Antibody Fv design against Fulvivirga phosphoribosylpyrophosphate synthetase

The target was phosphoribosylpyrophosphate synthetase from Fulvivirga, possibly a single domain of it: MSKHDLHTVVEVLNTLKKEGFKDDFEFSNHSLKRVGQSKPYKVSEVEVVDEFRFEGETNPSDSSILYALKTEDGKKGTLIDSYGPQSNVELQNFIKEAS

The starting Fv, with its heavy chain (HC) and light chain (LC) each numbered sequentially: VH: QVQLVQSGAEVKKPGSSVKVSCKASGYNLAYRMLHWVRQAPGQGLEWIGYILASVGLTEYNQKFKDKATITADESTNTAYMELSSLRSEDTAVYYCARLTLKSAYWGQGTLVTVSS VL: DIQMTQSPSTLSASVGDRVTITCSASSSVNWVHWYQQKPGKAPKLLIYTTSKLQSGVPARFSGSGSGTEFTLTISSLQPDDFATYYCHQNLYLPFTFGQGTKVEVK

In silico complex, binder last:
């Protein structure tokens, strides 16, 4: 019954890694950063290349979105928004403006 | 450059089935979401579903869950949508599309006409 | 499902007119996309993420809005702009389009 279990998300991540999207991104402290790095990215430095949606298994409002990103300094990677669009307004505004 | 080329128009009788093809070029279809959208004559656009073939993921609009089956063949870079148990209400132009946050690439559309 | 309701359904206008089309979502969405469609052709993306113009789209097109209310504006209608326009949300499954707004010659 699971459409978007953890296995499916991992498979999409692995597919993207094969295409060179190898970095993990996170949104924290009002900015986009690569996991483990302190360098913040401005909206003008980031391109959203693609997105993938995963419906929540028990509650559709728990859906998540996986973004494939490129940055001006040549990094490619992924960002997962586990709260869905409505619950992370700062991130959604960043994505909206970066596109 | 991304291009989607669909199979030609079909005329079908009620109760039969049809399989529409969508051949992609300029990218690997298996690793990206591919959507199907329909437009009945004189009507608006309705999203049918998508496929992400590399991971076997399909999602359907509940309205079309028992009507449409979306598949893909990675070796030919081609997606398919099969419509079963055709009725006159299924007469429409069917589009495949690669839709991202900032890009949209549409096939030319396939007219499926269902009449006795 | 998120219903997208466009207003008006049909709009009669002349070249040079300022045209405004609205799109109301039945619940909040973070952004919408706008498509243009001419008879016998596939839809064409005009505006993505509410306000960003697609490459090759004339500057007379603009989009704005947030939450449940979005607008598409054509500042000075040109002959090439007579078409049907659709708003679209792709944030919540099932993805949905507005019913369309036909912009036709007055």

Nothing here was measured by experiment; all structures and binding effects are computational predictions.

1. The first trial changed HC tyrosine 31 to glutamine in CDR-H1 and HC leucine 101 to asparagine in CDR-H3. The variant ranked far worse than the starting design, which remained the running best. HC Tyr31 had rested on target Thr15, and HC Leu101 against target Val48, Glu51 and Ser99. Smaller, polar amides may have covered these surfaces poorly, but the variant could not be placed reliably, so its contacts are unknown.

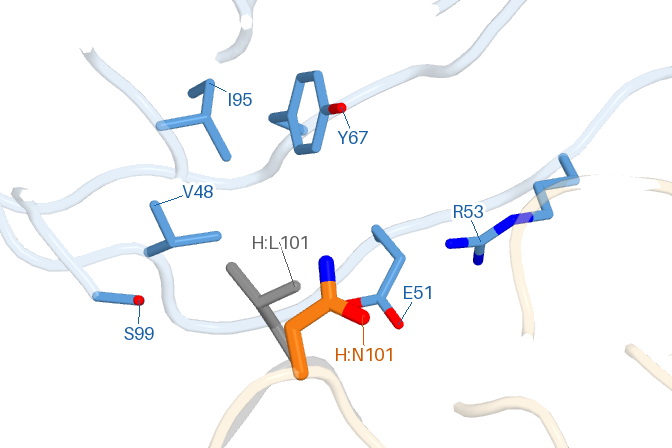
HC leucine 101 to asparagine, overlaid on the earlier pose near target Val48, Glu51 and Ser99, with the old side chain gray, the new one orange and target residues blue. Dashes in these pictures mark polar contacts in a single prediction; the text counts only contacts that most of the models share.

2. HC leucine 52 to proline in CDR-H2 was paired with LC leucine 91 to phenylalanine in CDR-L3. The pair was expected to enhance affinity and became the running best. LC Leu91 had touched target Pro85, whereas LC Phe91 lay against target Ile65, Tyr83 and Gln92 and hydrogen-bonded through its backbone to target Arg53 and Tyr83. HC Pro52 gave up the leucine's contact with target Phe52, and HC Arg32 lost its salt bridge to target Asp50. The aromatic ring filling a largely hydrophobic patch was the likelier source of the gain, although neither replacement was tested alone.

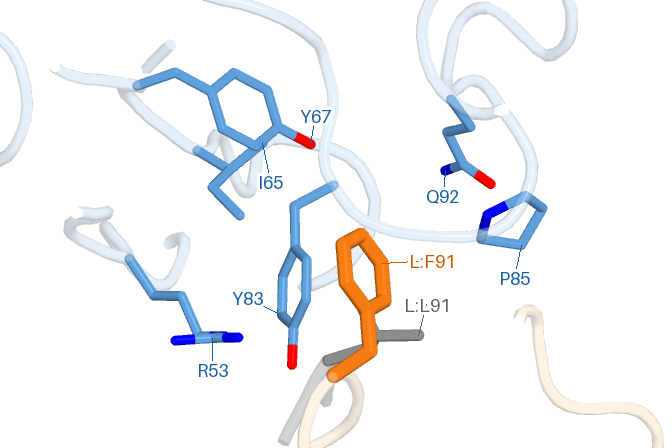
LC leucine 91 to phenylalanine, with target Arg53, Ile65, Tyr83, Pro85 and Gln92.

3. This trial combined HC tyrosine 31 to lysine with LC leucine 93 to glycine in CDR-L3. Predicted affinity was lower, and the running best was kept. HC Lys31 touched target Thr15 as the tyrosine had, without pairing with nearby target Glu19. LC Leu93 had leaned on target Arg53 and made a backbone hydrogen bond to target Tyr83, while the glycine held no lasting contact. Removing that side chain and loosening the loop could explain the decline, though the lysine may have contributed.

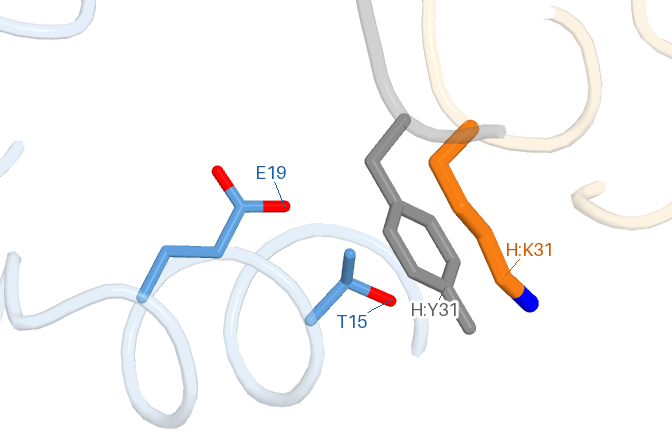
HC tyrosine 31 to lysine, with target Thr15 and Glu19.

4. HC tyrosine 31 to arginine came with LC phenylalanine 95 to leucine in CDR-L3. The variant came out behind in the prediction and was dropped. HC Arg31 kept the contact with target Thr15 and reached target Glu19, though without a salt bridge. LC Phe95 had lain against target Arg53, which the leucine only grazed. An aromatic face is a good partner for arginine, so its loss may have outweighed anything gained at HC position 31.

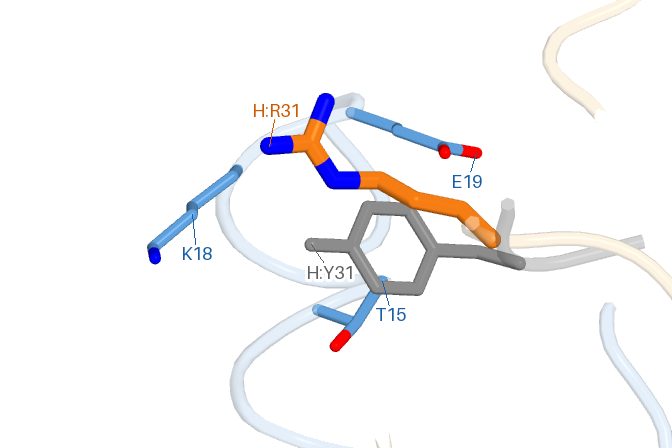
HC tyrosine 31 to arginine, with target Thr15, Lys18 and Glu19.

5. A single replacement, HC methionine 33 to glutamine, was made in CDR-H1. It was predicted to boost binding and joined the running best. The methionine had simply touched target Phe52. The glutamine hydrogen-bonded to target Asp50 and Glu51, including the backbone of the latter, and neighboring HC Arg32 recovered its salt bridge to target Asp50. Glutamine is similar in length to methionine, but its amide presumably suited this acidic strand better because it can donate hydrogen bonds.

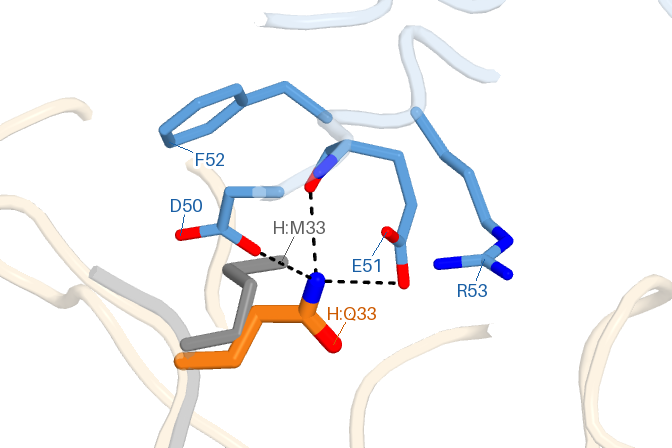
HC methionine 33 to glutamine, with target Asp50, Glu51, Phe52 and Arg53.

6. HC tyrosine 31 to arginine was tried again, now with HC proline 52 to leucine. This design ranked better, and both replacements were carried forward. HC Arg31 retained the tyrosine's contact with target Thr15 and this time formed a salt bridge with target Glu19. The restored HC Leu52 settled against target Phe52, where the proline had made no persistent contact. Both the charge pair and the hydrophobic contact were plausible gains, and their shares could not be separated.

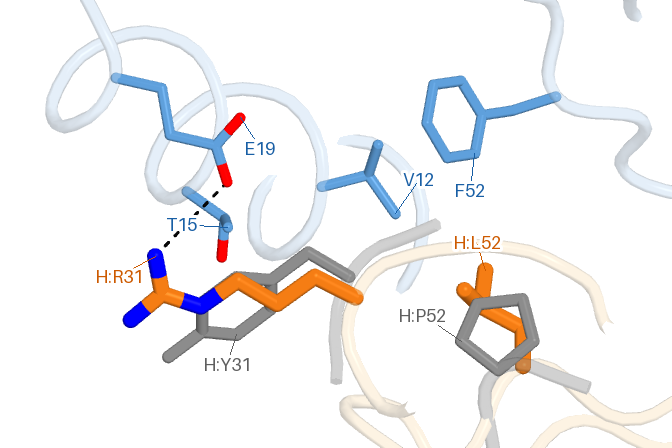
HC tyrosine 31 to arginine and HC proline 52 to leucine, with target Val12, Thr15, Glu19 and Phe52.

7. The next replacement was HC arginine 98 to lysine in CDR-H3. Predicted affinity was much lower, so the arginine stayed. It had formed a salt bridge with target Asp50, which the lysine scarcely reached. HC Lys102 also lost its hydrogen bonds to the backbone of target Ile95 and Lys96. Positive charge alone was evidently not enough, and the site probably needed the reach and broad hydrogen-bonding tip of arginine.

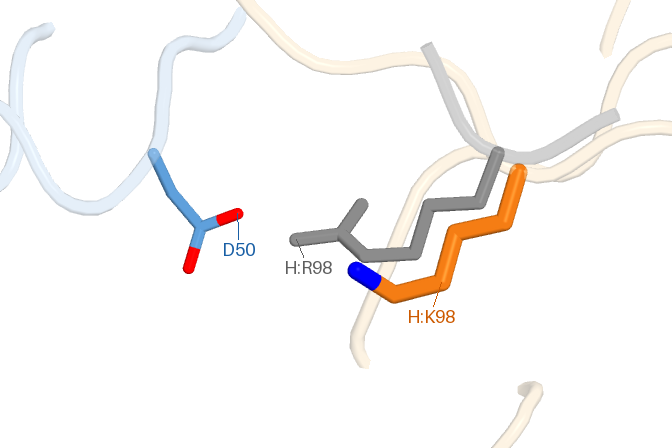
HC arginine 98 to lysine, with target Asp50.

8. HC glutamine 33 to tyrosine was combined with LC phenylalanine 95 to aspartate. The variant fell far behind in the prediction, leaving the running best unchanged. In that design, HC Gln33 touched target Phe52 and hydrogen-bonded to the backbone of target Glu51. The tyrosine kept the former contact but bonded to the backbone of target Arg53 instead. LC Asp95 exchanged aromatic packing against target Arg53 for a salt bridge, while LC Phe91 lost its backbone hydrogen bond to that arginine. The new polar contacts apparently did not repay those displaced, and either replacement could have been responsible.

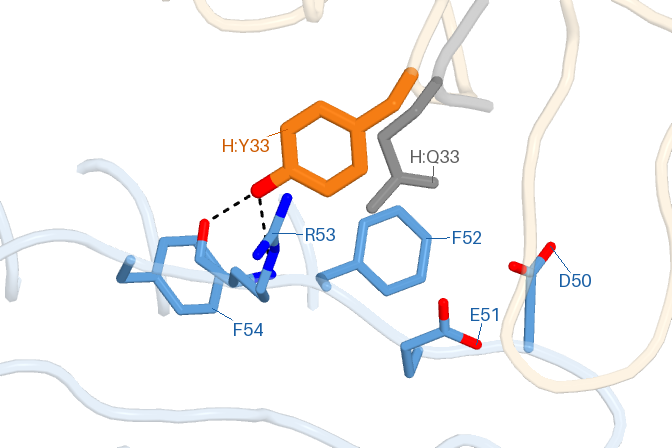
HC glutamine 33 to tyrosine, with target Asp50, Glu51, Phe52 and Arg53.

9. HC leucine 101 to tyrosine was tested alone. It was expected to reduce affinity greatly and was not kept. The leucine had fitted against target Glu51 and Tyr67. The tyrosine preserved the backbone hydrogen bond to target Glu51 but lost that packing, instead touching target Val48 and bonding to the backbone of target Ala98. Adjacent HC Lys102 let go of the backbone of target Ile95 and Lys96. The ring was probably too large for the leucine's niche and disturbed the loop.

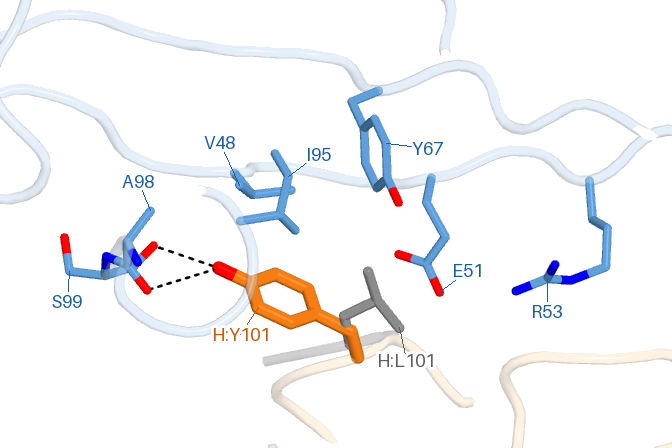
HC leucine 101 to tyrosine, with target Val48, Glu51, Tyr67 and Ala98.

10. This trial changed HC arginine 98 to tyrosine and LC threonine 49 to asparagine in CDR-L2. It ranked far worse than the running best and was discarded. HC Arg98 had paired with target Asp50, and LC Thr49 had nestled against target Lys96, hydrogen-bonding to its backbone. No dependable binding arrangement emerged for the variant. Tyrosine cannot form the salt bridge, which fitted the lesson of trial 7, but the effect of the asparagine remained unknown.

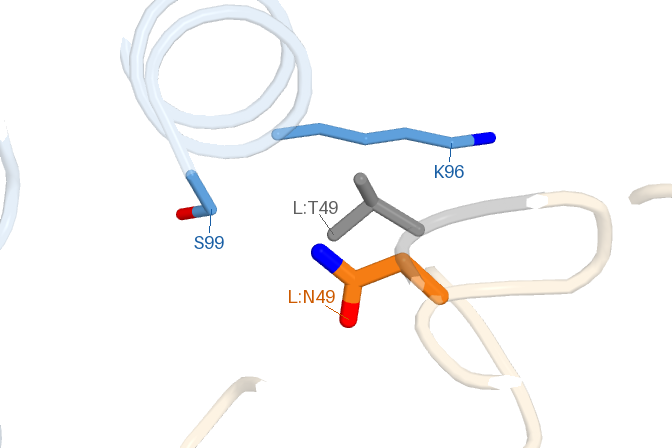
LC threonine 49 to asparagine, with target Lys96 and Ser99.

11. HC arginine 32 to valine and HC glutamine 33 to leucine were made together in CDR-H1. They were predicted to diminish binding sharply, and neither was adopted. The arginine had formed salt bridges with target Glu19 and Asp50, the glutamine had bonded to the backbone of target Glu51, and both had touched target Phe52. The variant's position on the target was too uncertain to read contacts from. Purely hydrophobic side chains would probably have left this acidic surface short of partners.

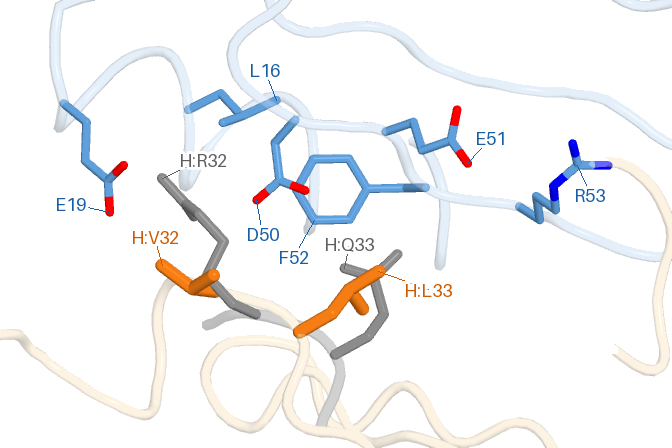
HC arginine 32 to valine and HC glutamine 33 to leucine, with target Glu19, Asp50, Glu51 and Phe52.

12. LC threonine 49 to phenylalanine accompanied LC phenylalanine 91 to arginine. Predicted affinity was lower, and the running best stood. LC Phe49 still touched target Lys96 but had no hydroxyl to bond to its backbone. LC Arg91 found a salt bridge with target Asp81 and stayed against target Gln92, yet it lost the packing with target Ile65 and Tyr83 and the backbone hydrogen bonds to target Arg53 and Tyr83. The new charge pair seemingly could not offset the combined losses.

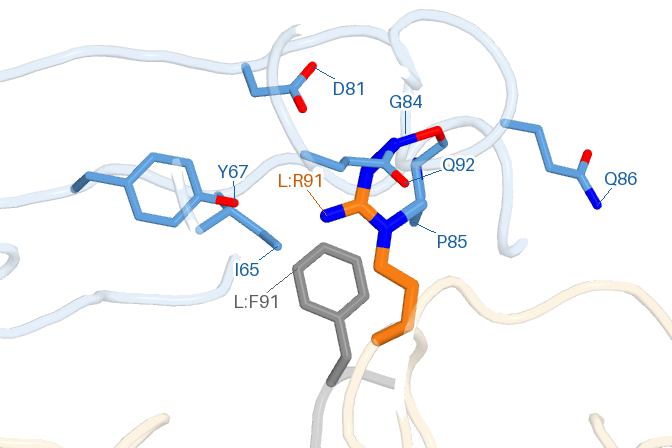
LC phenylalanine 91 to arginine, with target Ile65, Tyr67, Asp81 and Gln92.

13. HC arginine 32 to valine returned, this time with LC tyrosine 92 to threonine in CDR-L3. The design came out far behind in the prediction and was set aside. The valine maintained none of the arginine's contacts with target Glu19, Asp50 and Phe52. LC Tyr92 had rested on target Tyr83, whereas the threonine merely brushed it and target Ser63. The Fv also shifted on the target, and HC Gln33 lost its bond to target Glu51. Together with trial 11, this suggested that HC Arg32 was an anchor, although it was never replaced alone.

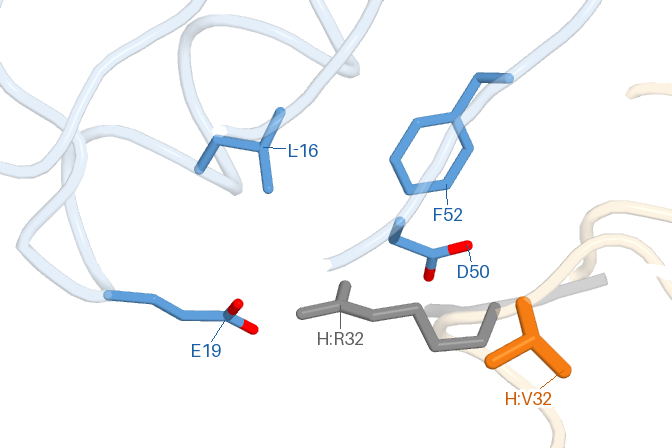
HC arginine 32 to valine, with target Leu16, Glu19, Asp50 and Phe52.

14. HC arginine 31 to lysine was the only replacement here. It was expected to reduce affinity, so the arginine was retained. Both side chains touched target Thr15, but only arginine formed the salt bridge with target Glu19. As in trial 3, lysine did not engage that glutamate, perhaps because it is shorter and has a smaller charged tip. HC Lys102 also lost backbone partners on the target, a change in another loop that the local contacts did not explain.

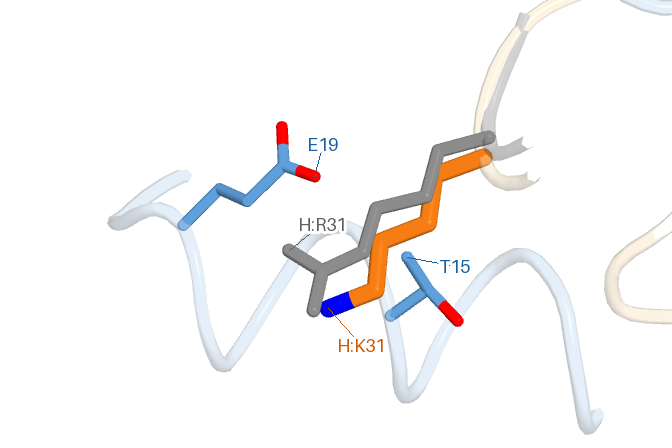
HC arginine 31 to lysine, with target Thr15 and Glu19.

15. HC threonine 100 to valine in CDR-H3 was paired with LC phenylalanine 91 to isoleucine. The variant ranked much worse and did not displace the running best. HC Thr100 had only skimmed target Val49, Asp50 and Glu51, while LC Phe91 had been closely engaged with target Ile65, Tyr83 and Gln92. The prediction gave no trustworthy placement for the new side chains. Branched isoleucine may have been a poor substitute for a flat ring, though losing the threonine's hydroxyl could also have mattered.

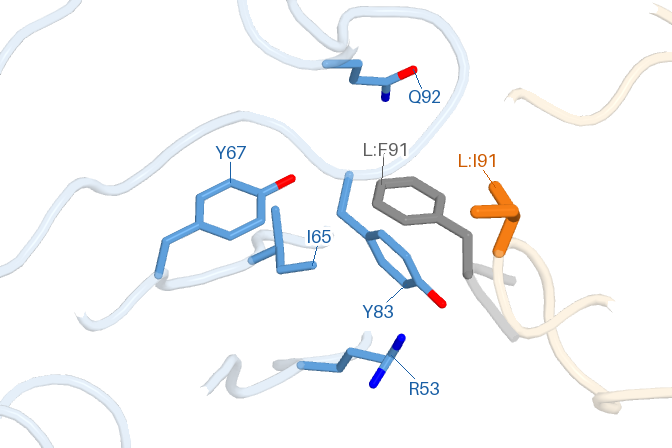
LC phenylalanine 91 to isoleucine, overlaid on the earlier pose, with target Arg53, Ile65, Tyr83 and Gln92.

16. This trial made HC tyrosine 50 to tryptophan in CDR-H2 and HC threonine 100 to asparagine. Predicted affinity dropped steeply, and both replacements were rejected. HC Tyr50 had made only slight contact with target Arg53, as had HC Thr100 with target Val49 to Glu51, and the variant could not be positioned with confidence. Such light contacts did not explain the large decline. The original residues may have supported the loop shapes, or the larger ones may have crowded the interface.

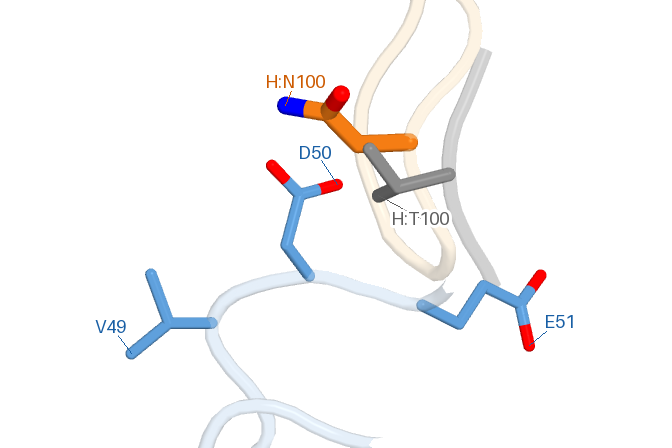
HC threonine 100 to asparagine, with target Val49, Asp50 and Glu51.

17. LC phenylalanine 95 to aspartate was tested by itself. It was predicted to diminish binding greatly, and the phenylalanine remained. The aspartate again replaced packing against target Arg53 with a salt bridge. Meanwhile, HC Gln33 lost its bond to the backbone of target Glu51, and HC Glu59 lay close to the like charge of target Glu55. This replacement alone could therefore have accounted for trial 8. Burying a carboxylate is costly, and the similar direction of trial 4 suggested that this site preferred an aromatic ring to either an acid or a leucine.

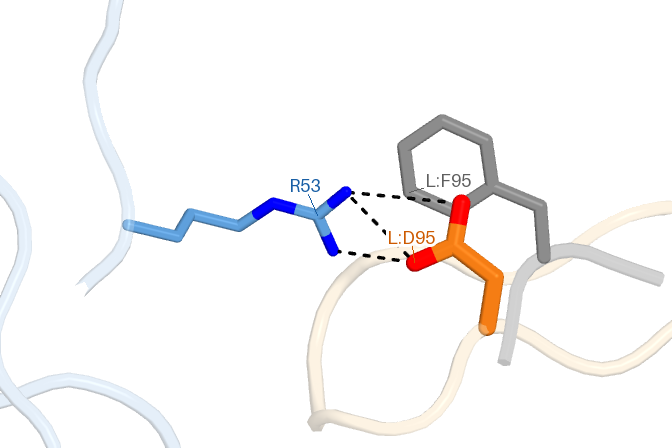
LC phenylalanine 95 to aspartate, with target Arg53.

18. LC phenylalanine 91 to glycine removed that side chain entirely. The variant came out far behind in the prediction and was not carried forward. The phenylalanine had covered target Ile65, Tyr83 and Gln92, with backbone hydrogen bonds to target Arg53 and Tyr83. With glycine, no reliable complex was obtained. Glycine retains the backbone groups, so the ring itself was probably needed, both to fill the patch and to steady the loop.

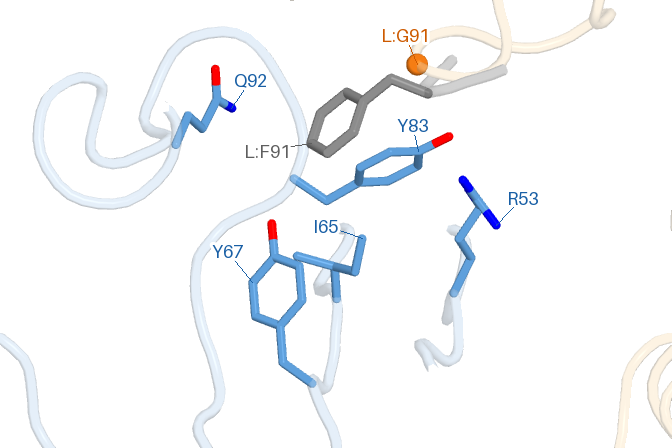
LC phenylalanine 91 to glycine, overlaid on the earlier pose, with target Arg53, Ile65, Tyr83 and Gln92.

The best design overall was the one from trial 6, which ranked far better than the start and had a confidently predicted interface. Its net replacements were HC tyrosine 31 to arginine, HC methionine 33 to glutamine and LC leucine 91 to phenylalanine.

The final sequence: VH: QVQLVQSGAEVKKPGSSVKVSCKASGYNLARRQLHWVRQAPGQGLEWIGYILASVGLTEYNQKFKDKATITADESTNTAYMELSSLRSEDTAVYYCARLTLKSAYWGQGTLVTVSS VL: DIQMTQSPSTLSASVGDRVTITCSASSSVNWVHWYQQKPGKAPKLLIYTTSKLQSGVPARFSGSGSGTEFTLTISSLQPDDFATYYCHQNFYLPFTFGQGTKVEVK

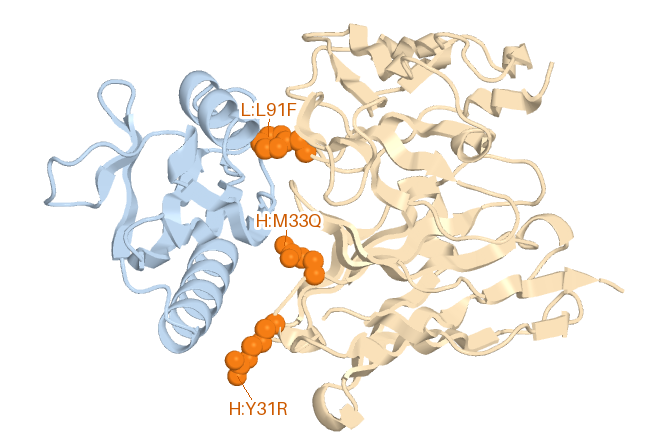
The whole final complex, with the target pale blue, the binder pale orange and the side chains that differ from the start as orange spheres.

Against this target, the predictions favored arginines at HC positions 31, 32 and 98 to meet target Glu19 and Asp50, and a hydrogen-bonding glutamine at HC position 33 beside target Glu51. They favored leucine at HC position 101 against target Glu51 and Tyr67, and less certainly at HC position 52 against target Phe52. In the light chain, they favored aromatic rings, with LC Phe91 against target Ile65, Tyr83 and Gln92 and LC Phe95 against target Arg53. LC Thr49, Tyr92 and Leu93 and HC Tyr50 and Thr100 seemed worth keeping, though they were only replaced in pairs. The predictions argued against lysine in place of arginine at HC position 31 or 98, a bulky ring at HC position 101, hydrophobic residues facing the acidic patch in place of HC Arg32, and giving up either LC phenylalanine, even for a new salt bridge.